# Fitting a Nanobody to a Carbohydrate Deacetylase

A protein surface that mixes charged and nonpolar groups poses a chemical dilemma: a binder can cover the nonpolar patches, but in doing so it may strip water from neighboring charges, which then need new partners. One site on a carbohydrate deacetylase from Bacillaceae posed this problem, with acidic and basic side chains lying among leucines and a phenylalanine, on helices beside a loop.

Target sequence: MRNVIINADDFGLCRGVNYGIVDSHRFGIVNSTTMLVNMPGTLHAVELAKVYPELQVGIHLTLTCGRPVSGGVPSLLDERGLFRYTSRIFEEREINVDEVEMEWEAQVDKFLSFGLPLSHIDSHHHVHSFRPLIPVVKRLSERFGIPVRNVPCDGLDAMNVLTDRFSMDFYGDGVSVEGLKRILDSRDEGETLEIMCHPAYVDTYLKGNSSYCEQRLRELDVLTGIKEWAF

Starting nanobody sequence: QVQLVESGGGLVRTGGSLRLSCAASGSTSRIAFTKWYRQAPGLQREWIATIGKNGWTVYASSVEGRFTGSRENEETVYLYLNNLEPEDTAVYYCEVFVRSTAEYYWGQGTQVTVSS

Computed backbone of the complex, before any changes:
């Protein structure tokens, strides 16, 4: 399937996520993943990526989980030194764009230090689509020569986007074989499509640190239950 | 071109400490990260630490907790080797990645010998 990318987000979050993603690739339809470089499972994910080189690996930029890679971004942090933003970042009136750029450059550099090819950019909670950050994302994409996940928003459509369309519909209640087929069947002729997914085995870290936890098991079952590509 | 000068190796007793230095010079534009490797006699080269431009660090499990990396400036990084054991005896190498040229450069290494 050359026109469809099935991307598993959150590679590197923890070992349970990593193994779920790899099994969804080995025994299922996942052909792409994006890595968090600042999480407990990061080095484990790097090891797995080297074993399975046909799995394409991009960077999953973040401002919403874990600690910063950069040492000089205080406006982005809470009192504990963790990123202070959540999925509600789009409600913010102000953000220190210079500190975001510094941090995201460091995240990309850390990815590159692992010796993996960098295929594309997306982000945790789609924060790369937050309007004040669009210029930062554009500079990163251009600097590294890599495409960006095409979240519907002003300004991304003028960039080097990964695919013509990006679907978030395979999530929560939308997780089923039938739902996946509907997404795939909705394509126009010649249209490229990215579908996000979040397969995982549940370990204790995931259970304690993610609200989307048990649902990832359903994703894993659906994604590994398909023996052939839909097209 | 970039040249790397490693220094700080030497002979030290078990339990001792050393500070290794990796200094880059030449026609560098920007170094994104520096890696440390070591090669003990008869063994393959082993990655042990990475130090990023912005101060981030990653360690191999074999040295985590005993070795500490730091960046002095854009051209110079240190690796502090603490609680050294005879098994740490090796030639220690640094490698830098220059983002502007997408090129890797190696040093010639510095010998660390830990006596019992």
């Amino acid at each position: 399937m050359r026109n469809v990318i099935i991307n598993a987000d959150d590679f590197g979050l923890c070992r349970g996520v990593n193994y779920g993603i790899v099994d969804s690739h080995r025994f299922g339809i996942v052909n792409s993943t994006t890595m968090l470089v600042n999480m407990p499972g990061t080095l484990h994910a790097v090891e797995l990526a080297k074993v399975y080189p046909e799995l394409q690996v991009g960077i999953h930029l973040t401002l919403t989980c874990g600690r910063p890679v950069s040492g000089g971004v205080p406006s982005l942090l809470d009192e504990r030194g963790l990123f202070r933003y959540t999925s509600r970042i789009f409600e913010e009136r102000e953000i220190n764009v210079d500190e975001v750029e510094m941090e995201w450059e460091a995240q990309v550099d850390k990815f590159l230090s692992f010796g993996l090819p960098l295929s594309h950019i997306d982000s945790h909670h789609h924060v790369h689509s937050f309007r004040p950050l669009i210029p930062v994302v554009k500079r990163l994409s251009e600097r590294f020569g890599i495409p960006v996940r095409n979240v519907p928003c002003d300004g991304l459509d003028a960039m080097n986007v990964l695919t013509d369309r990006f679907s978030m519909d395979f999530y929560g209640d939308g997780v089923s074989v039938e739902g996946l087929k509907r997404i795939l069947d909705s394509r126009d002729e010649g249209e490229t499509l990215e579908i996000m997914c979040h397969p995982a085995y549940v370990d204790t870290y995931l259970k304690g640190n993610s609200s989307y936890c048990e649902q990832r098991l359903r994703e894993l079952d659906v994604l590994t239950g398909i023996k052939e590509w839909a097209f | 071109q970039v040249q790397l000068v490693e220094s700080g190796g030497g002979l030290v007793r078990t339990g001792g400490s050393l500070r290794l230095s990796c200094a880059a010079s030449g026609s560098t534009s920007r170094i994104a990260f520096t890696k440390w490797y070591r090669q003990a006699p008869g063994l393959q080269r082993e990655w042990i630490a990475t130090i990023g431009k912005n101060g981030w660090t990653v360690y191999a499990s074999s040295v985590e907790g005993r070795f500490t990396g730091s960046r002095e400036n854009e051209e110079t990084v240190y690796l502090y080797l603490n609680n050294l054991e005879p098994e740490d005896t090796a030639v220690y190498y640094c490698e830098v990645f220059v983002r502007s040229t997408a090129e890797y450069y190696w040093g010639q290494g510095t010998q660390v010998t830990v006596s019992s």

The nanobody, a single antibody domain of 116 residues, met the target through its three binding loops, CDR1, CDR2 and CDR3. Residues are numbered sequentially along each chain, not by an antibody scheme. All structures and binding changes described here were predicted by computation, and none was measured. Each variant was made from the best design so far and compared with it.

## CDR1 and the helix bearing target D109 and S113

The first mutation, K35S, shortened a CDR1 lysine that rested against target S113 and hydrogen-bonded to its backbone. Predicted binding was essentially unchanged, and the starting design was kept. The serine made no lasting target contact, while binder T50 gained one with target S113 and binder N54 lost one with target S70. The lysine's hydrogen bond was apparently dispensable, or its loss was offset.

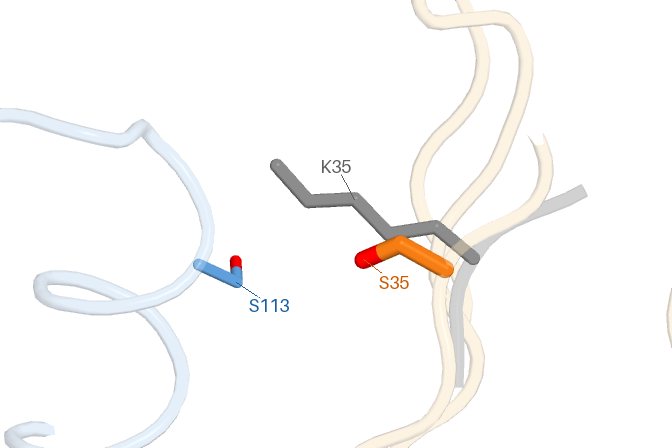
K35S beside target S113, with the old side chain in gray, the new one in orange and the target in blue. The close-ups each come from a single predicted structure, whose polar contacts are dashed; the text counts only contacts that most of the models share.

A32L enlarged a CDR1 alanine that only grazed target D109. The variant ranked far worse. It could not be placed reliably on the target, perhaps because leucine was too bulky to sit beside the aspartate.

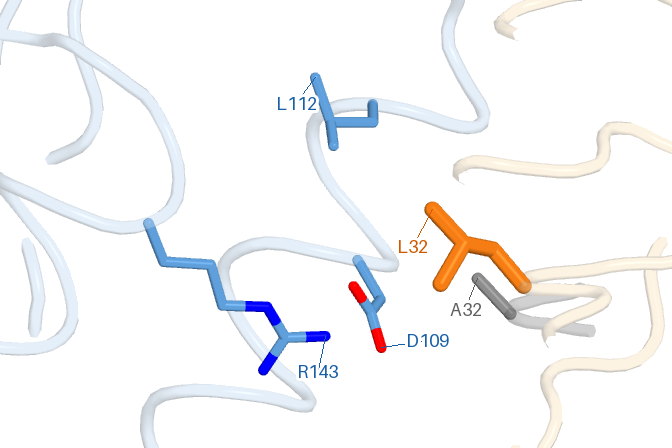
A32L with target D109, L112 and R143.

K35Y put an aromatic ring in place of the lysine bonded to target S113. Predicted binding was much weaker, and no dependable binding geometry emerged. Since serine had been tolerated, the ring's bulk was a likelier cause than removal of the lysine.

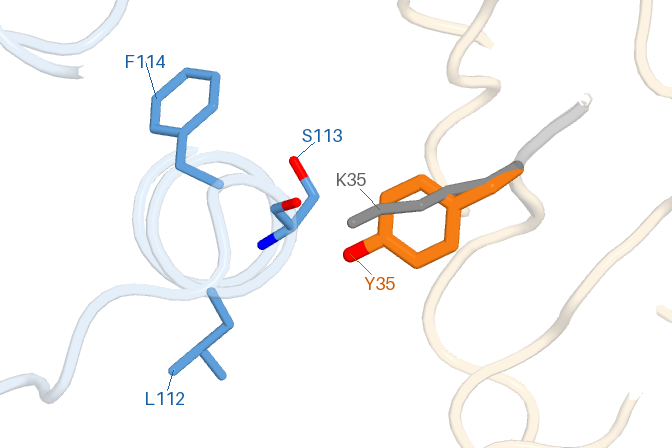
K35Y, overlaid on the earlier design's pose, with target L112, S113 and F114.

## The CDR3 salt bridge and the CDR2 flank

In CDR3, R99 formed a salt bridge with target D109 and lay against target F144, close to the like charge of target R143. The mutation R99K ranked worse. Lysine kept the salt bridge and the F144 contact, although binder N54 lost touch with target S70. Charge alone seemed insufficient: arginine's flat guanidinium group may better suit a site with both a carboxylate and an aromatic ring.

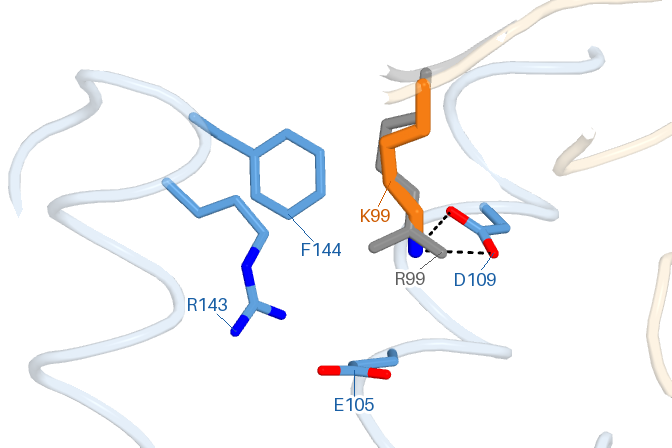
R99K with target E105, D109, R143 and F144.

Y59R replaced a CDR2 tyrosine that had only marginal contact with target L43. Predicted binding weakened. The arginine touched L43 just as lightly, so the contacts did not explain the result.

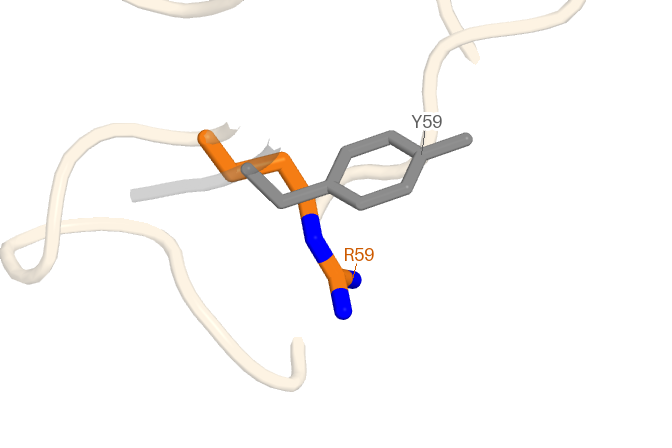
Y59R, with no target residue near enough to be drawn.

R99Y exchanged the arginine paired with target D109 for tyrosine. This variant ranked far worse and had no well-defined position on the target. A ring might in principle stack against target F144, but a neutral side chain cannot make a salt bridge.

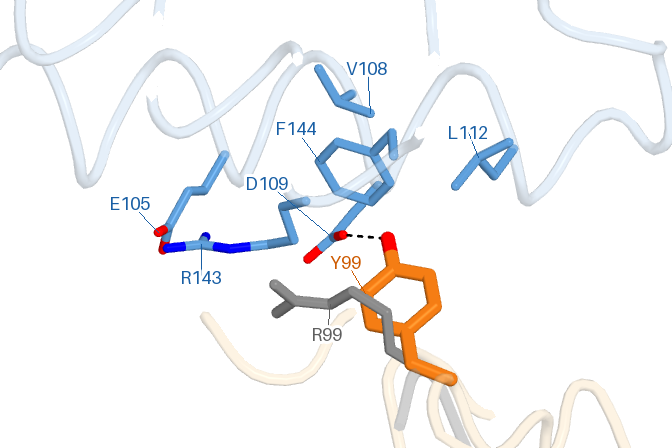
R99Y among target residues including D109, L112, R143 and F144.

R99N substituted a short polar amide for the same salt-bridging arginine. Predicted binding was again much weaker, with no trustworthy model of the complex. Asparagine probably lacked both the reach and the charge to pair with target D109.

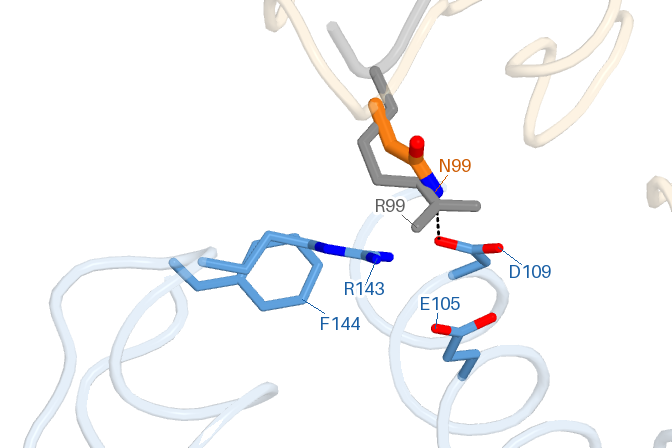
R99N with target E105, D109, R143 and F144.

In CDR2, N54 lay against target loop residue S70, and N54I made it nonpolar and branched at the β-carbon. The result ranked far worse. No convincing complex was found, possibly because branching so near the backbone crowded the meeting of the two loops.

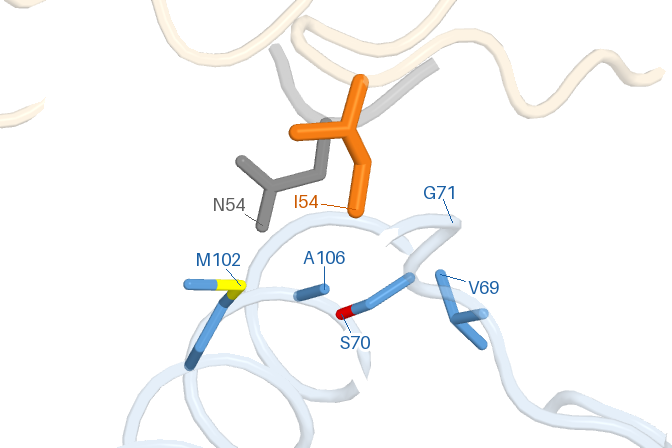
N54I with target V69, S70, G71, M102 and A106.

## CDR1 and CDR3 at the acidic patch

A32H placed an imidazole ring where alanine had brushed target D109. Predicted binding was weaker, and the nanobody's placement was uncertain. The penalty was smaller than with leucine, but both mutations suggested limited room at this position.

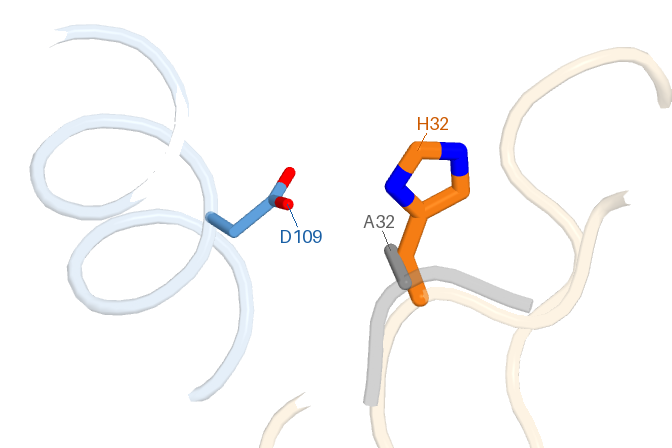
A32H beside target D109.

R30S removed a long, charged CDR1 side chain that scarcely reached target E105. The variant ranked better and replaced the starting sequence as the best design so far. Serine itself made no stable target contact. Elsewhere, binder A32 settled against target D109, and the backbone of binder N54 hydrogen-bonded to that of target G71. Binder K35 stopped packing against target S113 but kept its hydrogen bond. Trimming a flexible, little-used arginine may have let the loops seat more closely. All later variants carried R30S.

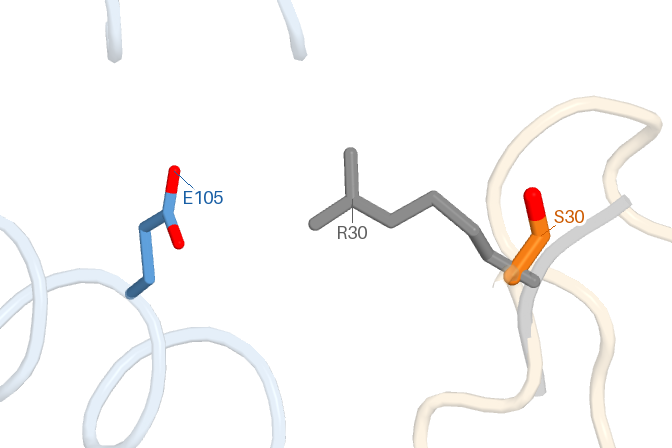
R30S beside target E105.

In this background, binder R99 still paired with target D109 and leaned on both R143 and F144 of the target. R99E reversed its charge, and predicted binding became much weaker. No reliable arrangement was found. Glutamate might have been attracted to target R143, but repulsion from D109 and loss of the salt bridge probably dominated.

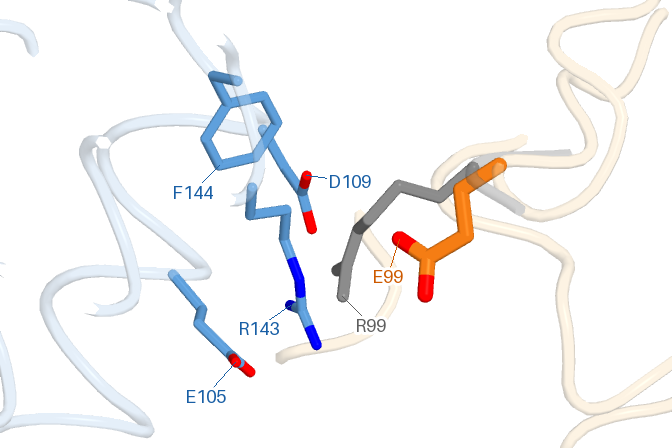
R99E, overlaid on the earlier design's pose, with target E105, D109, R143 and F144.

R99F offered a purely nonpolar ring where arginine had met target D109, R143 and F144. It ranked far worse and could not be positioned with confidence. As with tyrosine, an aromatic side chain seemed a poor substitute for the ion pair.

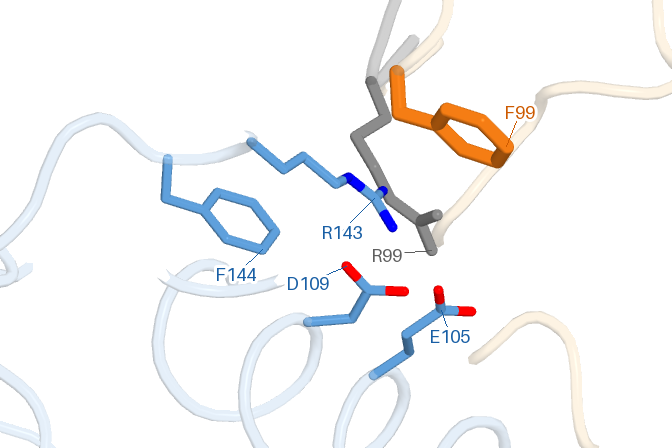
R99F with target E105, D109, R143 and F144.

## CDR2 and the target loop

N54A trimmed the asparagine that now touched target S70 and A106 and shared a backbone hydrogen bond with target G71. Predicted binding was stronger, making this the best design so far, and N54A was carried forward with R30S. Alanine gave up A106 but kept the S70 contact and the hydrogen bond, which needs no side chain. Taken with the isoleucine result, this suggested that a small residue suited the close approach of the backbones. Alanine may also have avoided the cost of partly burying an amide.

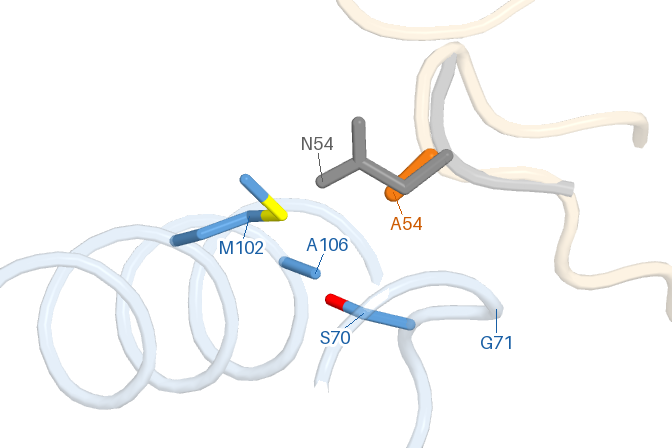
N54A with target S70, G71, M102 and A106.

## The surface around target S113

F33 in CDR1 spread its ring across target D109, L112 and S113, and F33A reduced it to a methyl group. The variant ranked far worse, with no clear mode of binding. Those target residues lie on one face of a helix, which alanine was presumably too small to cover.

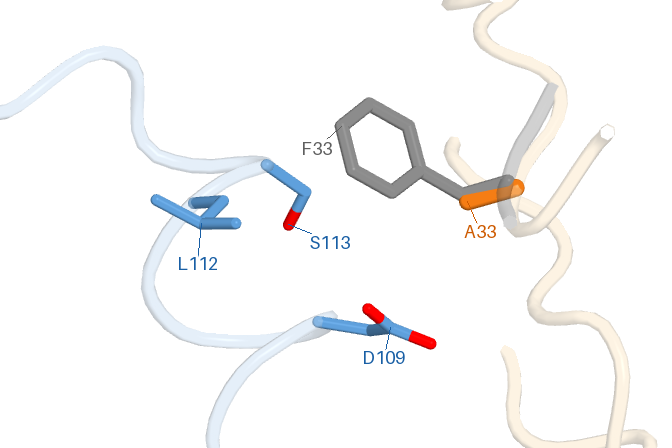
F33A, overlaid on the earlier design's pose, with target D109, L112 and S113.

F33L replaced the ring on that same helical face with a sizable aliphatic group. Predicted binding was far weaker here too, and the complex was poorly defined. Hydrophobicity alone was apparently not enough; the flat shape or longer reach of phenylalanine probably mattered.

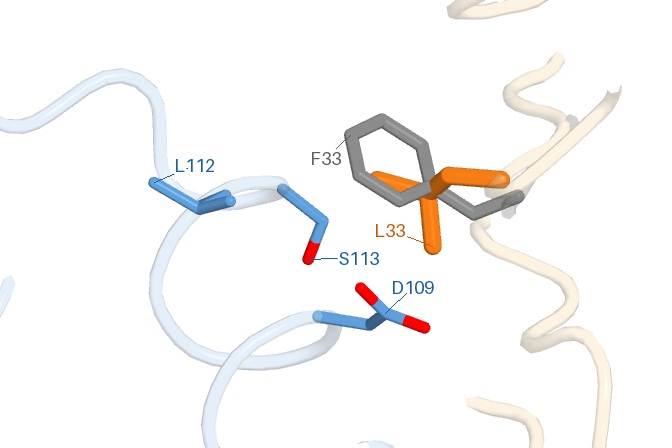
F33L, overlaid on the earlier design's pose, with target D109, L112 and S113.

K35R conserved the charge of the lysine that hydrogen-bonded to the backbone of target S113. It ranked worse, even though arginine made the same bond. The contacts offered no direct explanation, but a limit on size would fit the serine, tyrosine and arginine results together.

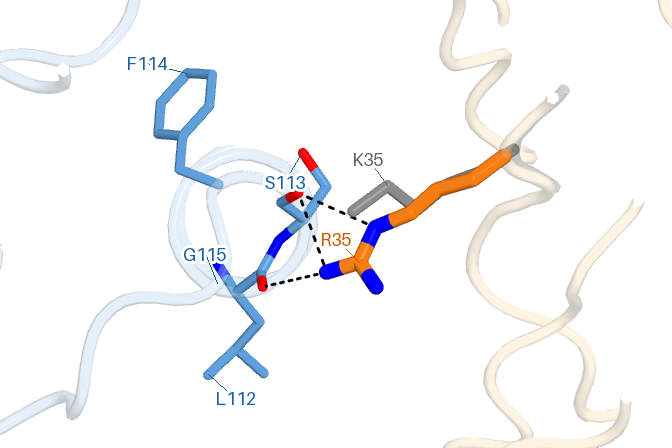
K35R with target L112, S113, F114 and G115.

W56H put a smaller, more polar ring in place of the CDR2 tryptophan that spanned target V69, D109, K110 and S113. Predicted binding was much weaker. The nanobody adopted a different pose, with the histidine hydrogen-bonded to the backbone of target E142. The broad indole had likely helped fix the original orientation by bridging the target's loop and helix.

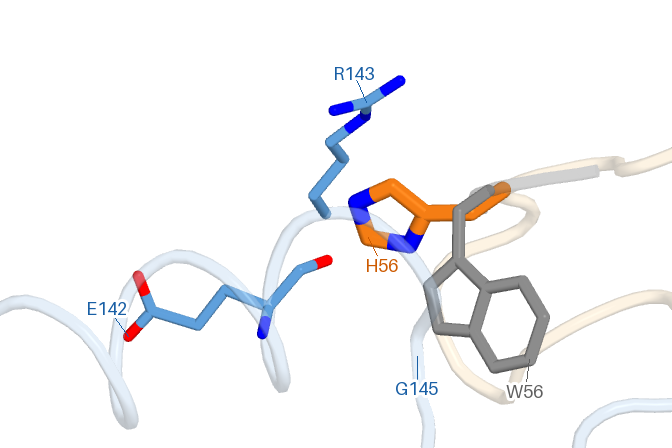
W56H, with the old binder overlaid on the new pose, near target E142, R143 and G145.

## The whole interface

The best design overall combined R30S and N54A. It ranked far better than the starting nanobody, and its interface was predicted with moderate confidence.

Final sequence: QVQLVESGGGLVRTGGSLRLSCAASGSTSSIAFTKWYRQAPGLQREWIATIGKAGWTVYASSVEGRFTGSRENEETVYLYLNNLEPEDTAVYYCEVFVRSTAEYYWGQGTQVTVSS

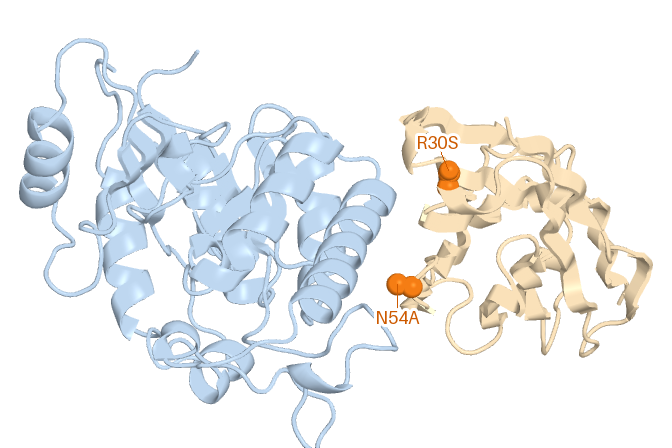
The final complex, with the target in pale blue, the binder in pale orange and the side chains that differ from the start as orange spheres.

The predictions favored a binder that surrounded target D109 with three large side chains: F33 lying along the helix to target L112 and S113, W56 linking that helix to target V69, and R99 supplying the salt bridge while touching target F144. Every replacement tried at these positions ranked worse, even the conservative ones. Binder V58 and F97 added nonpolar contacts with target L43 and L112, respectively, although neither was tested by mutation.

Around this core, the predictions favored small side chains on the binder: serine at 30, alanine at 32, and alanine at 54, where the backbone paired with target G71. Binder position 35 accepted lysine or serine. The changes to avoid were added bulk at 32 or 35, a branched isoleucine at 54, arginine at 59, smaller substitutes for the rings at 33 and 56, and loss of the positive charge at 99.